Interviewer: The target is the chaperone NapD from Motilimonas: MSEVKEVHISSLVVYTSVEHVAAVAQAIEAMPEAEIYARDDQGKLVVVIENEGKKHILNTVETINQLDHVLNTSLVYHQVEELVSQCEEAQ

The starting antibody Fv is: VH: QVQLVQSGAEVKKPGSSVKVSCKASGGSFSRRLISWVRQAPGQGLEWMGGIILFVDLINYAQKFQGRVTITADESSAYMELSSLRSEDTAVYYCATDDPSVKTLALFYWGQGTLVTVSS VL: DIQMTQSPSTLSASVGDRVTITCRASQNIETFLAWYQQKPGKAPNLLIYKASNLHTGVPSRFSGSGSGTEFTLTISSLQPDDLATYYCQQYYLYSTFGQGTKVEVK

Predicted structure:
């Protein structure tokens, strides 16, 4: 039972503390659908999430939001791509 | 792909400020890191700072904290360096990532802007 | 700031030689490391990103390896066009360049 799949790509900002940013980063890096794109030393992590559906993205965001020492998460970008189409439209 | 075009060379006096511009052609800065990197004559590359506009992230190298201001919009980026000294004589580059590649390495570089600080 | 130390500072080699340049980080930067080539009077060019990924269009004689604190750029068979200065860059936290390695041809 195969269906056309969408890839949802989201960027979010994860806020934590200076003291805990390394541990929060490790927890996020353990999630296969998430990748740390950028960080600072003030407790801000920019995380990119890639998953097959919008519901899966939101579940991942909530999982991150529930991590120990995560103060807040903010979804700042969302993009959808279709995986099935490799067709180029020549003109 | 994207081409970065920087403003022209400048000659500045000590104590003044300089603002270097960087324009994107064939793309935008809306989903890009824009970094500023300088190179003094005969010296290595020195990262000054960068901005990721869409997440409101602005980072400065500790050495330039308090003297550098980086701003951007979707088509242009600016670096302003204040309280200039002769040691700030350098070529100043803007550079960006490629948003199709999930990494912040600097894929595209401007042509550089020579800033000469002399009395 | 994370310090990046390159060695050697200057390297002289013959065409066809295997060239190795190392870069050491003052702390664990995972794989957030890039390598750049710069020829005199030109802007730098990206060679390697994420420690080991070859940028499109870069000759296959270039390779990168390492993680954590120790990284290596290798040119398997030096060509005249490889005469340049090479820089590593960490982008794990902020960014820092190594001091550069100048490669000269004997």
């Amino acid at each position: 039972m195969s269906e056309v799949k969408e890839v949802h790509i989201s960027s979010l900002v994860v806020y934590t503390s200076v003291e805990h940013v390394a541990a929060v980063a490790q927890a996020i890096e353990a999630m296969p659908e998430a990748e740390i794109y950028a960080r600072d030393d003030q407790g801000k992590l920019v995380v990119v999430i890639e998953n097959e559906g919008k519901k899966h993205i939101l579940n991942t965001v909530e999982t991150i939001n529930q991590l120990d020492h995560v103060l807040n998460t903010s979804l700042v970008y969302h993009q959808v791509e279709e995986l099935v189409s490799q067709c180029e439209e020549a003109q | 792909q994207v081409q970065l075009v920087q403003s022209g060379a400048e000659v500045k006096k000590p104590g003044s400020s300089v603002k270097v511009s960087c324009k994107a052609s064939g793309g935008s800065f809306s989903r890009r890191l824009i970094s500023w990197v300088r190179q003094a004559p005969g010296q290595g590359l020195e990262w000054m700072g960068g901005i990721i506009l869409f997440v409101d992230l602005i980072n400065y190298a500790q050495k330039f904290q308090g003297r550098v201001t980086i701003t951007a919009d979707e088509s242009s980026a600016y670096m302003e360096l204040s309280s200039l000294r002769s040691e700030d004589t350098a070529v100043y580059y803007c550079a960006t990532d490629d948003p199709s590649v999930k990494t912040l390495a600097l894929f595209y570089w401007g042509q550089g802007t020579l800033v000469t600080v002399s009395s | 700031d994370i310090q990046m130390t390159q060695s050697p500072s200057t390297l002289s080699a013959s065409v066809g030689d295997r060239v190795t340049i190392t870069c050491r980080a003052s702390q664990n930067i995972e794989t957030f490391l890039a390598w750049y080539q710069q020829k005199p009077g030109k802007a730098p060019n990206l060679l390697i990103y994420k420690a080991s990924n070859l940028h499109t269009g870069v000759p296959s004689r270039f390779s990168g390896s390492g993680s954590g604190t120790e990284f290596t750029l290798t040119i398997s068979s030096l060509q005249p066009d490889d005469l340049a200065t090479y820089y590593c860059q960490q982008y794990y936290l902020y960014s820092t360049f190594g001091q550069g390695t100048k490669v000269e041809v004997k």

Designer: All structures and binding effects discussed here are computed, not measured.

Interviewer: Numbering each chain sequentially, the first variant combines VH Arg31 to Ser with VL Leu93 to Asn. Arg31 hydrogen-bonds to target Tyr77 and Gln79, while Leu93 rests against target Arg39, Asp40 and Asp41. Does the pair improve binding?

Designer: No, predicted binding is worse. The variant has no reliably modelled pose, and this result alone cannot assign blame to either replacement.

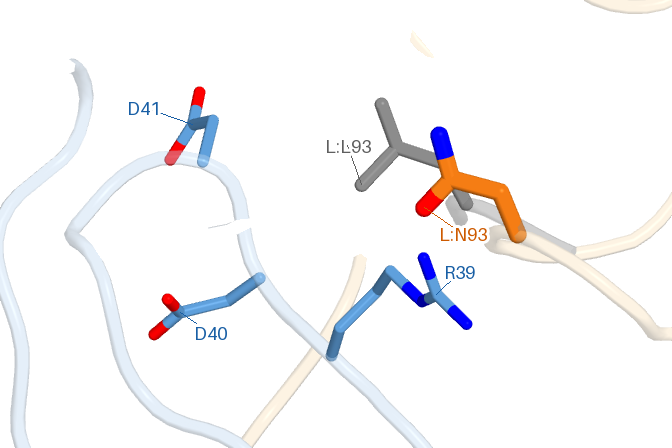
VL Leu93 to Asn beside target Arg39, Asp40 and Asp41, with the old side chain gray, the new one orange and target residues blue. Dashes in these pictures mark polar contacts in a single prediction; the description keeps to bonds found in a majority of the models.

Interviewer: VH Asp56, in CDR-H2, makes a backbone hydrogen bond to target Lys44. Any binding penalty from Asp56 to Trp?

Designer: None is predicted, and no bonus either, so Asp stays. Trp finds no lasting contact and the pose shifts. VH Lys102 gains contact with target Glu35 while VH Arg31 and Val55 lose some of theirs, changes that may cancel out.

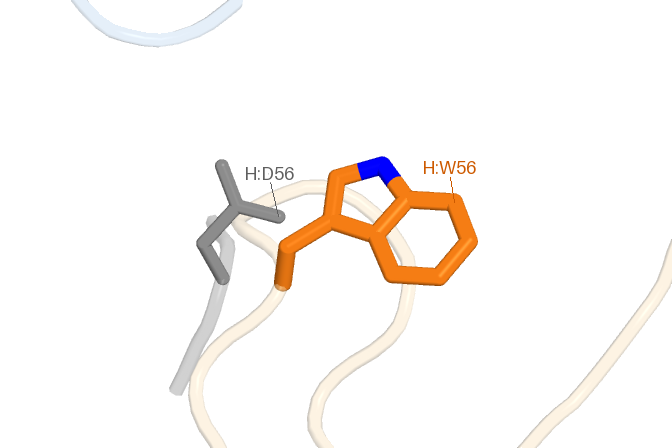
VH Asp56 to Trp, with the old binder laid onto the new pose.

Interviewer: Back to VL Leu93, against the target's Arg39 to Asp41 stretch. Tell me whether Leu93 to Tyr gains or loses affinity.

Designer: It loses predicted affinity. Its placement is too uncertain to read contacts from, but the ring may be too bulky for that spot.

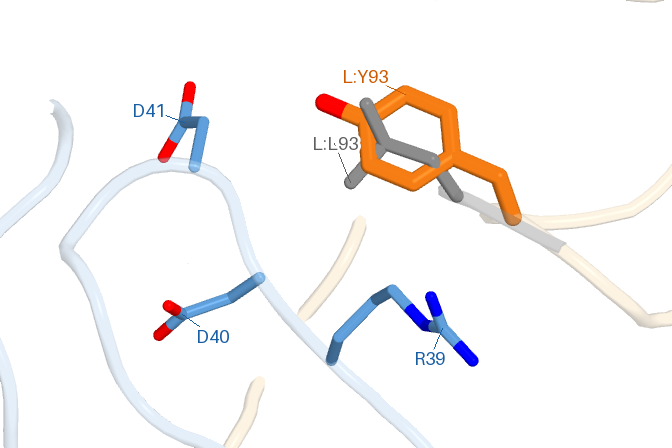
VL Leu93 to Tyr, with target Arg39, Asp40 and Asp41.

Interviewer: Describe how VL Leu93 to Asn alone, facing that same stretch, binds compared with the current lead.

Designer: It is expected to bind more weakly, so this replacement hurts even with VH Arg31 intact. No dependable pose emerges. Asn is close to Leu in size, which suggests that the nonpolar surface matters.

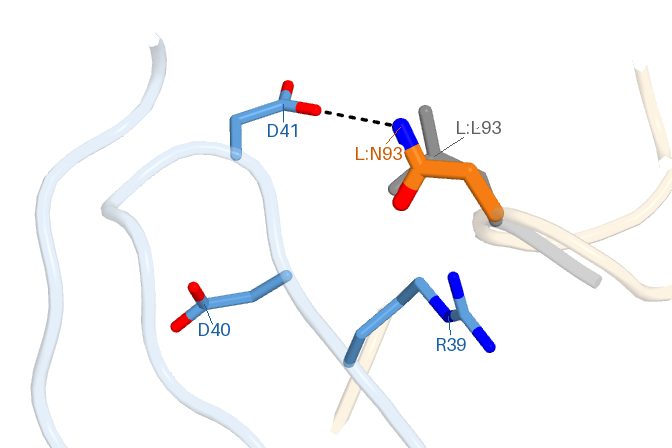
VL Leu93 to Asn, with target Arg39, Asp40 and Asp41.

Interviewer: VH Arg31, in CDR-H1, lies against target Tyr77 and hydrogen-bonds to it and Gln79. Should Arg31 to Phe be avoided?

Designer: No, it boosts predicted binding, and this variant becomes the current lead. Yet Phe holds no steady contact here. VH Phe54 also leaves target Tyr77, and hydrogen bonds from VH Val55 to target Lys44 and VH Asp97 to target Tyr37 disappear. The contacts don't explain the gain.

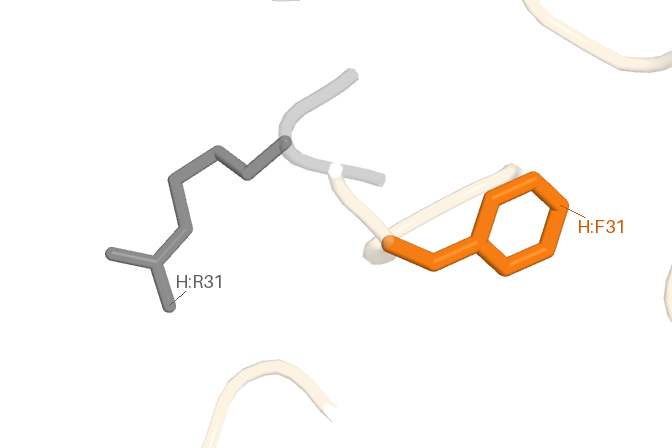
VH Arg31 to Phe, with the old binder laid onto the new pose.

Interviewer: VL Leu93 now touches target Arg39 and Asp40. Does Leu93 to Glu make the antibody bind better?

Designer: No, computed binding is far worse, with no trustworthy pose. Glu gives up nonpolar surface, and its charge is probably unwelcome beside target Asp40 and Asp41.

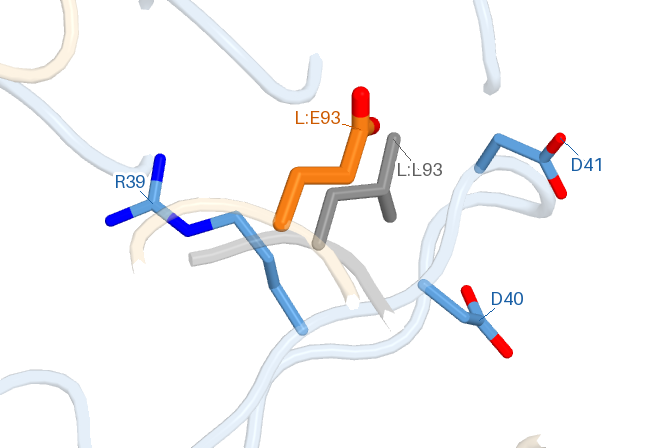
VL Leu93 to Glu, with target Arg39, Asp40 and Asp41.

Interviewer: Its CDR-L3 neighbour, VL Tyr92, lies against target Arg39 and hydrogen-bonds to it through both backbone and side chain. Any penalty from Tyr92 to Gln?

Designer: Yes, a large predicted penalty. The binding geometry is unresolved. Gln can still form hydrogen bonds, but it lacks the aromatic face that likely suits the arginine.

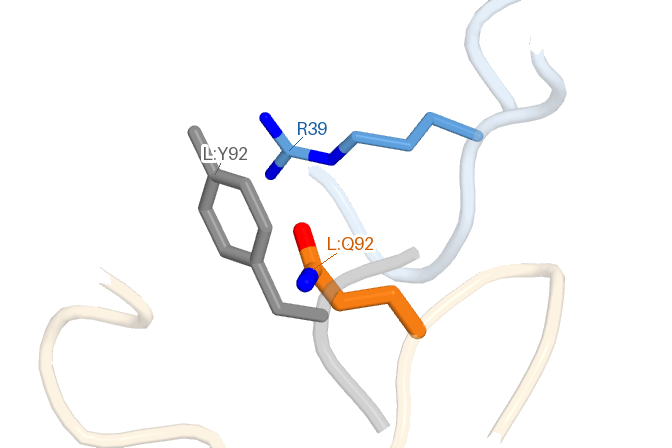
VL Tyr92 to Gln beside target Arg39, with the variant laid onto the earlier design's pose.

Interviewer: VH Leu57, in CDR-H2, only grazes target Asp40, Lys44 and Val46. Does Leu57 to Tyr gain or lose affinity?

Designer: It loses affinity in the prediction. Tyr does reach target Ala38, Arg39, Asp40 and Val46, and hydrogen-bonds to the Arg39 backbone. Those added contacts don't account for the loss, though accommodating a rigid ring may carry a cost.

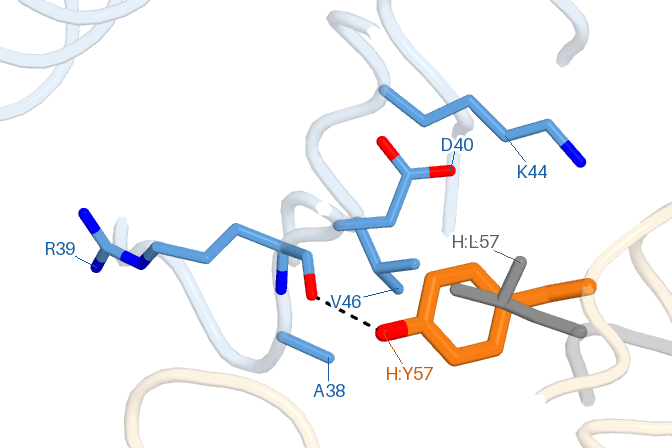
VH Leu57 to Tyr, with target Ala38, Arg39, Asp40, Lys44 and Val46.

Interviewer: VL Tyr92 to Arg replaces the ring that lies along target Arg39. How does that variant compare with the current lead?

Designer: It is modelled to bind more weakly, and its pose is uncertain. It removes the ring and could put like charges together, either of which might contribute.

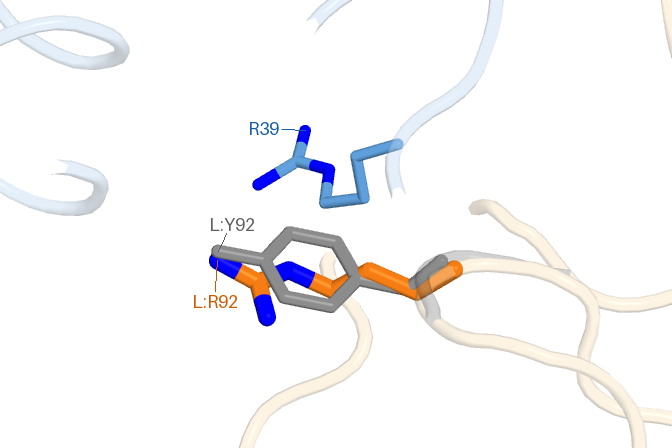
VL Tyr92 to Arg, with target Arg39.

Interviewer: VL Tyr92 to Trp offers target Arg39 a different aromatic partner. Should it be avoided?

Designer: Yes, predicted binding drops sharply, and no convincing pose appears. Aromatic character alone seems insufficient, so Tyr's particular size and its hydroxyl may both matter.

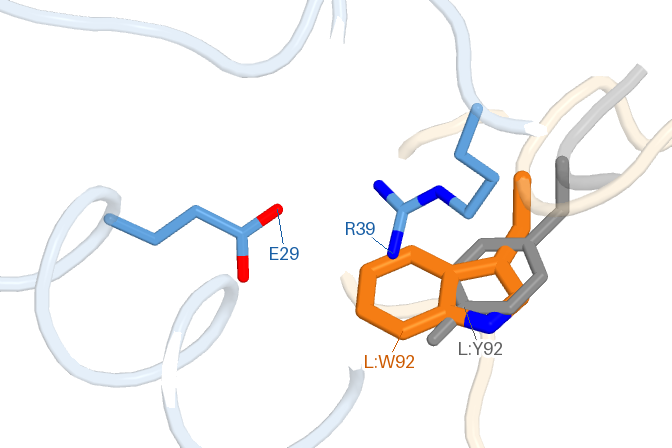
VL Tyr92 to Trp, with target Glu29 and Arg39.

Interviewer: In CDR-H3, VH Lys102 forms a salt bridge with target Glu50, and VH Leu104 leans on target Tyr37. Do Lys102 to Tyr and Leu104 to Phe together improve binding?

Designer: No, the pair is predicted to bind worse. The new contacts can't be placed with confidence. The rings might crowd the loop, but this variant doesn't separate their effects.

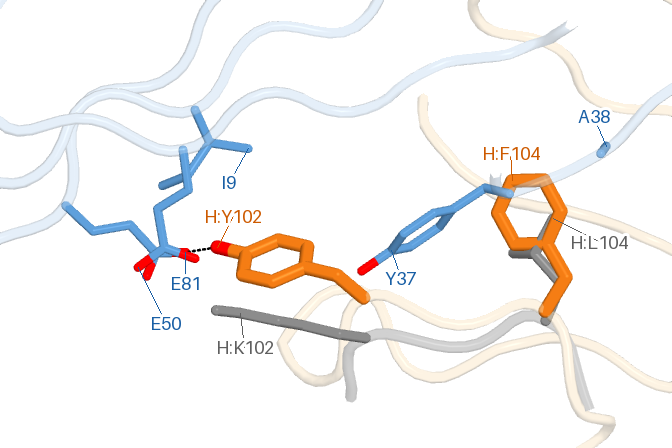
VH Lys102 to Tyr and Leu104 to Phe, with target Ile9, Tyr37, Ala38, Glu50 and Glu81.

Interviewer: VH Val55 nestles against Val13, Val46 and Val76 on the target's strands. Any penalty from Val55 to Trp?

Designer: Yes, the computed penalty is large, and the complex has no reliable pose. Trp is probably too big for this patch of valines.

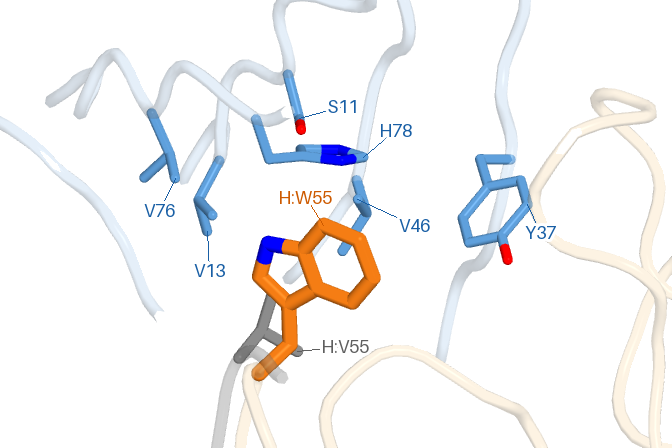
VH Val55 to Trp, with target Ser11, Val13, Tyr37, Val46, Val76 and His78.

Interviewer: VL Tyr92 to Glu swaps the partner of target Arg39 for an acid. Tell me whether it gains or loses affinity.

Designer: It loses a great deal of predicted affinity. With the pose uncertain, there is no evidence of a salt bridge. An opposite charge apparently cannot stand in for Tyr's shape and hydrogen bonding.

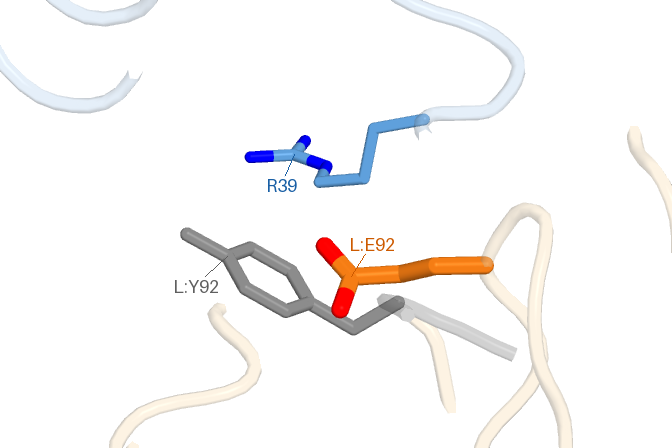
VL Tyr92 to Glu beside target Arg39, with the variant laid onto the earlier design's pose.

Interviewer: VH Lys102 still pairs with target Glu50. Describe how Lys102 to His binds compared with the current lead.

Designer: It is predicted to bind far more tightly and becomes the current lead. His gives up the salt bridge and settles against target Val48. VH Ile52 meets target Tyr37, VH Phe54 returns to target Tyr77, and VH Val55 regains its backbone bond to target Lys44 while leaving Val76. A compact, largely uncharged ring may suit this nonpolar spot and let CDR-H2 seat better.

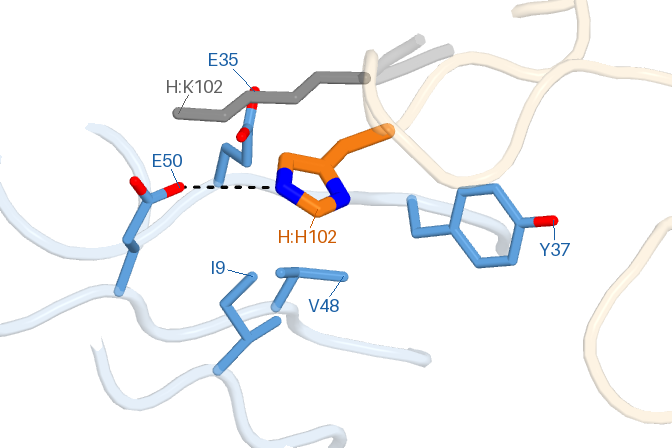
VH Lys102 to His, with target Ile9, Glu35, Tyr37, Val48 and Glu50.

Interviewer: Besides that backbone bond, VH Val55 now touches target Val13 and Val46. Should Val55 to Tyr be avoided?

Designer: Yes, modelled binding drops. Tyr keeps those contacts, adds target Ser11, Tyr37 and Val76, and hydrogen-bonds to Ser11. But VH Phe54 loses its hold on Ser11 and Tyr37, so the ring seems to displace its neighbour.

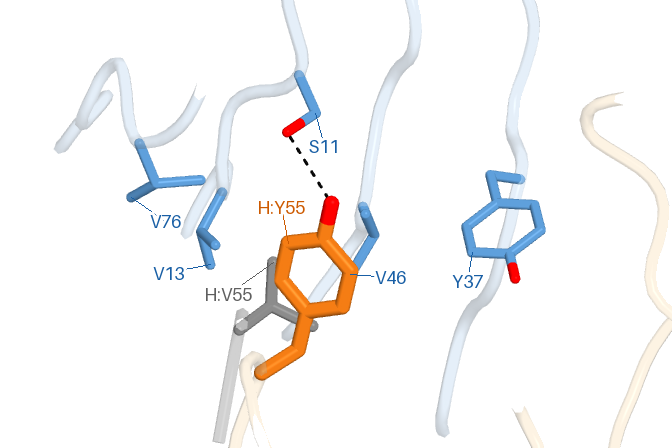
VH Val55 to Tyr, with target Ser11, Val13, Tyr37, Val46 and Val76.

Interviewer: Against the same target valines, does VH Val55 to Ala improve binding?

Designer: No, predicted binding stays about the same, and Val remains. Ala keeps the backbone bond to target Lys44 and touches Val46, but not Val13. VH Phe54 gains target Val46 and loses Tyr77, perhaps filling some vacated space.

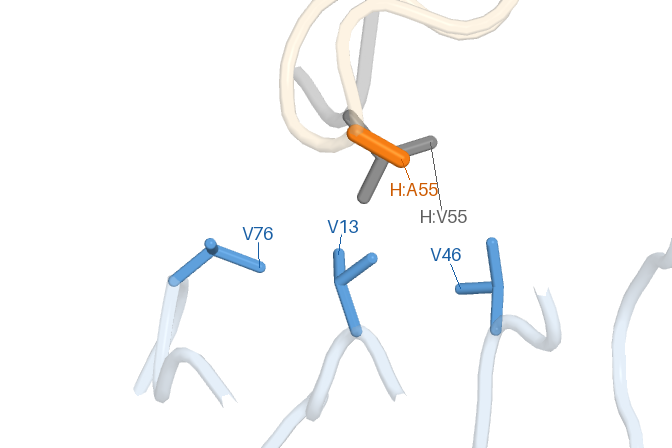
VH Val55 to Ala, with target Val13, Val46 and Val76.

Interviewer: VH Leu33 just brushes target Tyr37, and VH Leu57 skims target Ala38, Arg39, Lys44 and Val46. Any penalty from combining Leu33 to Ala with Leu57 to Met?

Designer: None; it's a predicted bonus, and both enter the current lead. Ala33 makes a backbone hydrogen bond to target Tyr37, and Met57 lies against target Asp40, Lys44 and Val46. VH Phe54 loses target Tyr77, and VH Asp56 its backbone bond to target Lys44. Ala may make room for Tyr37 while flexible Met follows the surface, but neither can be credited alone.

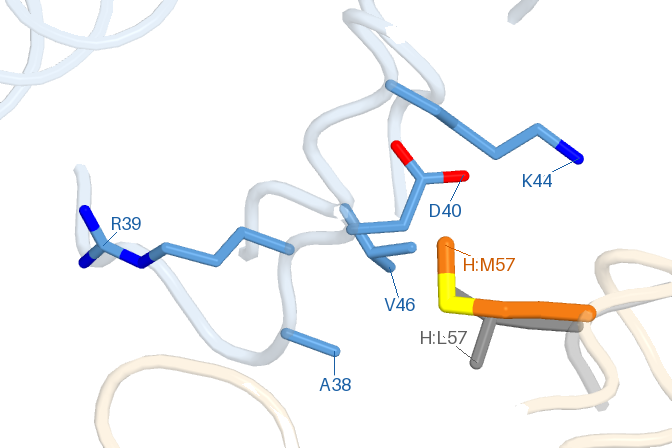
VH Leu57 to Met, with target Ala38, Arg39, Asp40, Lys44 and Val46.

Interviewer: VH Leu104 touches target Tyr37 and Ala38. Does Leu104 to Phe by itself gain or lose affinity?

Designer: It loses computed affinity, so Leu stays. Phe retains only Tyr37. VH His102 gains target Ile9, but VH Ala33 trades its hydrogen bond to target Tyr37 for simple contact, VH Asp97 no longer presses against that ring, and VH Met57 leaves target Asp40. The larger side chain probably disturbs the fit around Tyr37.

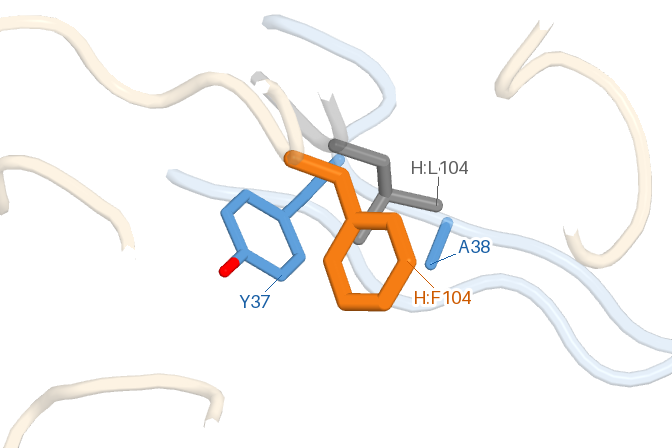
VH Leu104 to Phe, with target Tyr37 and Ala38.

Interviewer: Which design ranks best overall?

Designer: The one carrying VH Arg31 to Phe, Leu33 to Ala, Leu57 to Met and Lys102 to His, with VL unchanged. Its interface is confidently modelled, and it is predicted to bind far better than the start. Its sequence is: VH: QVQLVQSGAEVKKPGSSVKVSCKASGGSFSFRAISWVRQAPGQGLEWMGGIILFVDMINYAQKFQGRVTITADESSAYMELSSLRSEDTAVYYCATDDPSVHTLALFYWGQGTLVTVSS VL: DIQMTQSPSTLSASVGDRVTITCRASQNIETFLAWYQQKPGKAPNLLIYKASNLHTGVPSRFSGSGSGTEFTLTISSLQPDDLATYYCQQYYLYSTFGQGTKVEVK

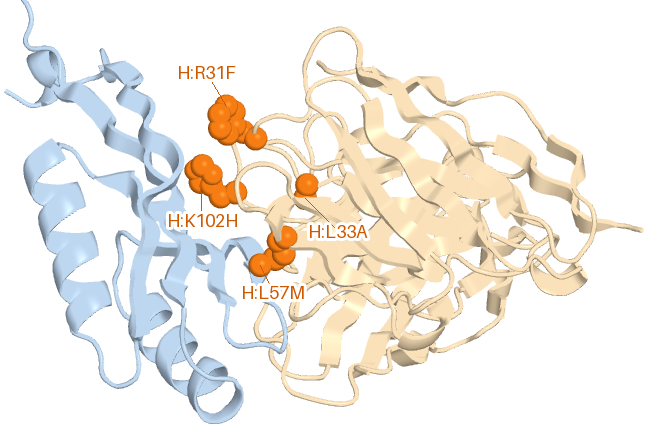
The whole final complex, with the target pale blue, the binder pale orange and side chains that differ from the start as orange spheres.

Interviewer: What does this target want from a binder?

Designer: At target Arg39 to Asp41, the predictions favor Tyr at VL 92 over Gln, Arg, Trp or Glu, and a medium-sized, nonpolar Leu at VL 93 over Asn, Tyr or Glu. VL Tyr94 also holds this loop, and VL Lys50 pairs with target Glu35, though no variant tests either.

On the target's strands, they favor modest side chains: His at VH 102 against target Val48, Leu at VH 104 against target Tyr37, and Val or Ala at VH 55 against target Val46. Small Ala at VH 33 and flexible Met at VH 57 are favored as a pair. Phe is preferred to Arg at VH 31 and ends up against target Tyr77, while VH Ile52, Phe54 and Asp97 help enclose target Tyr37.

The predictions argue against large rings at VH 55, 57 and 104, even where they add contacts, and against choosing a residue merely because its charge complements the target's.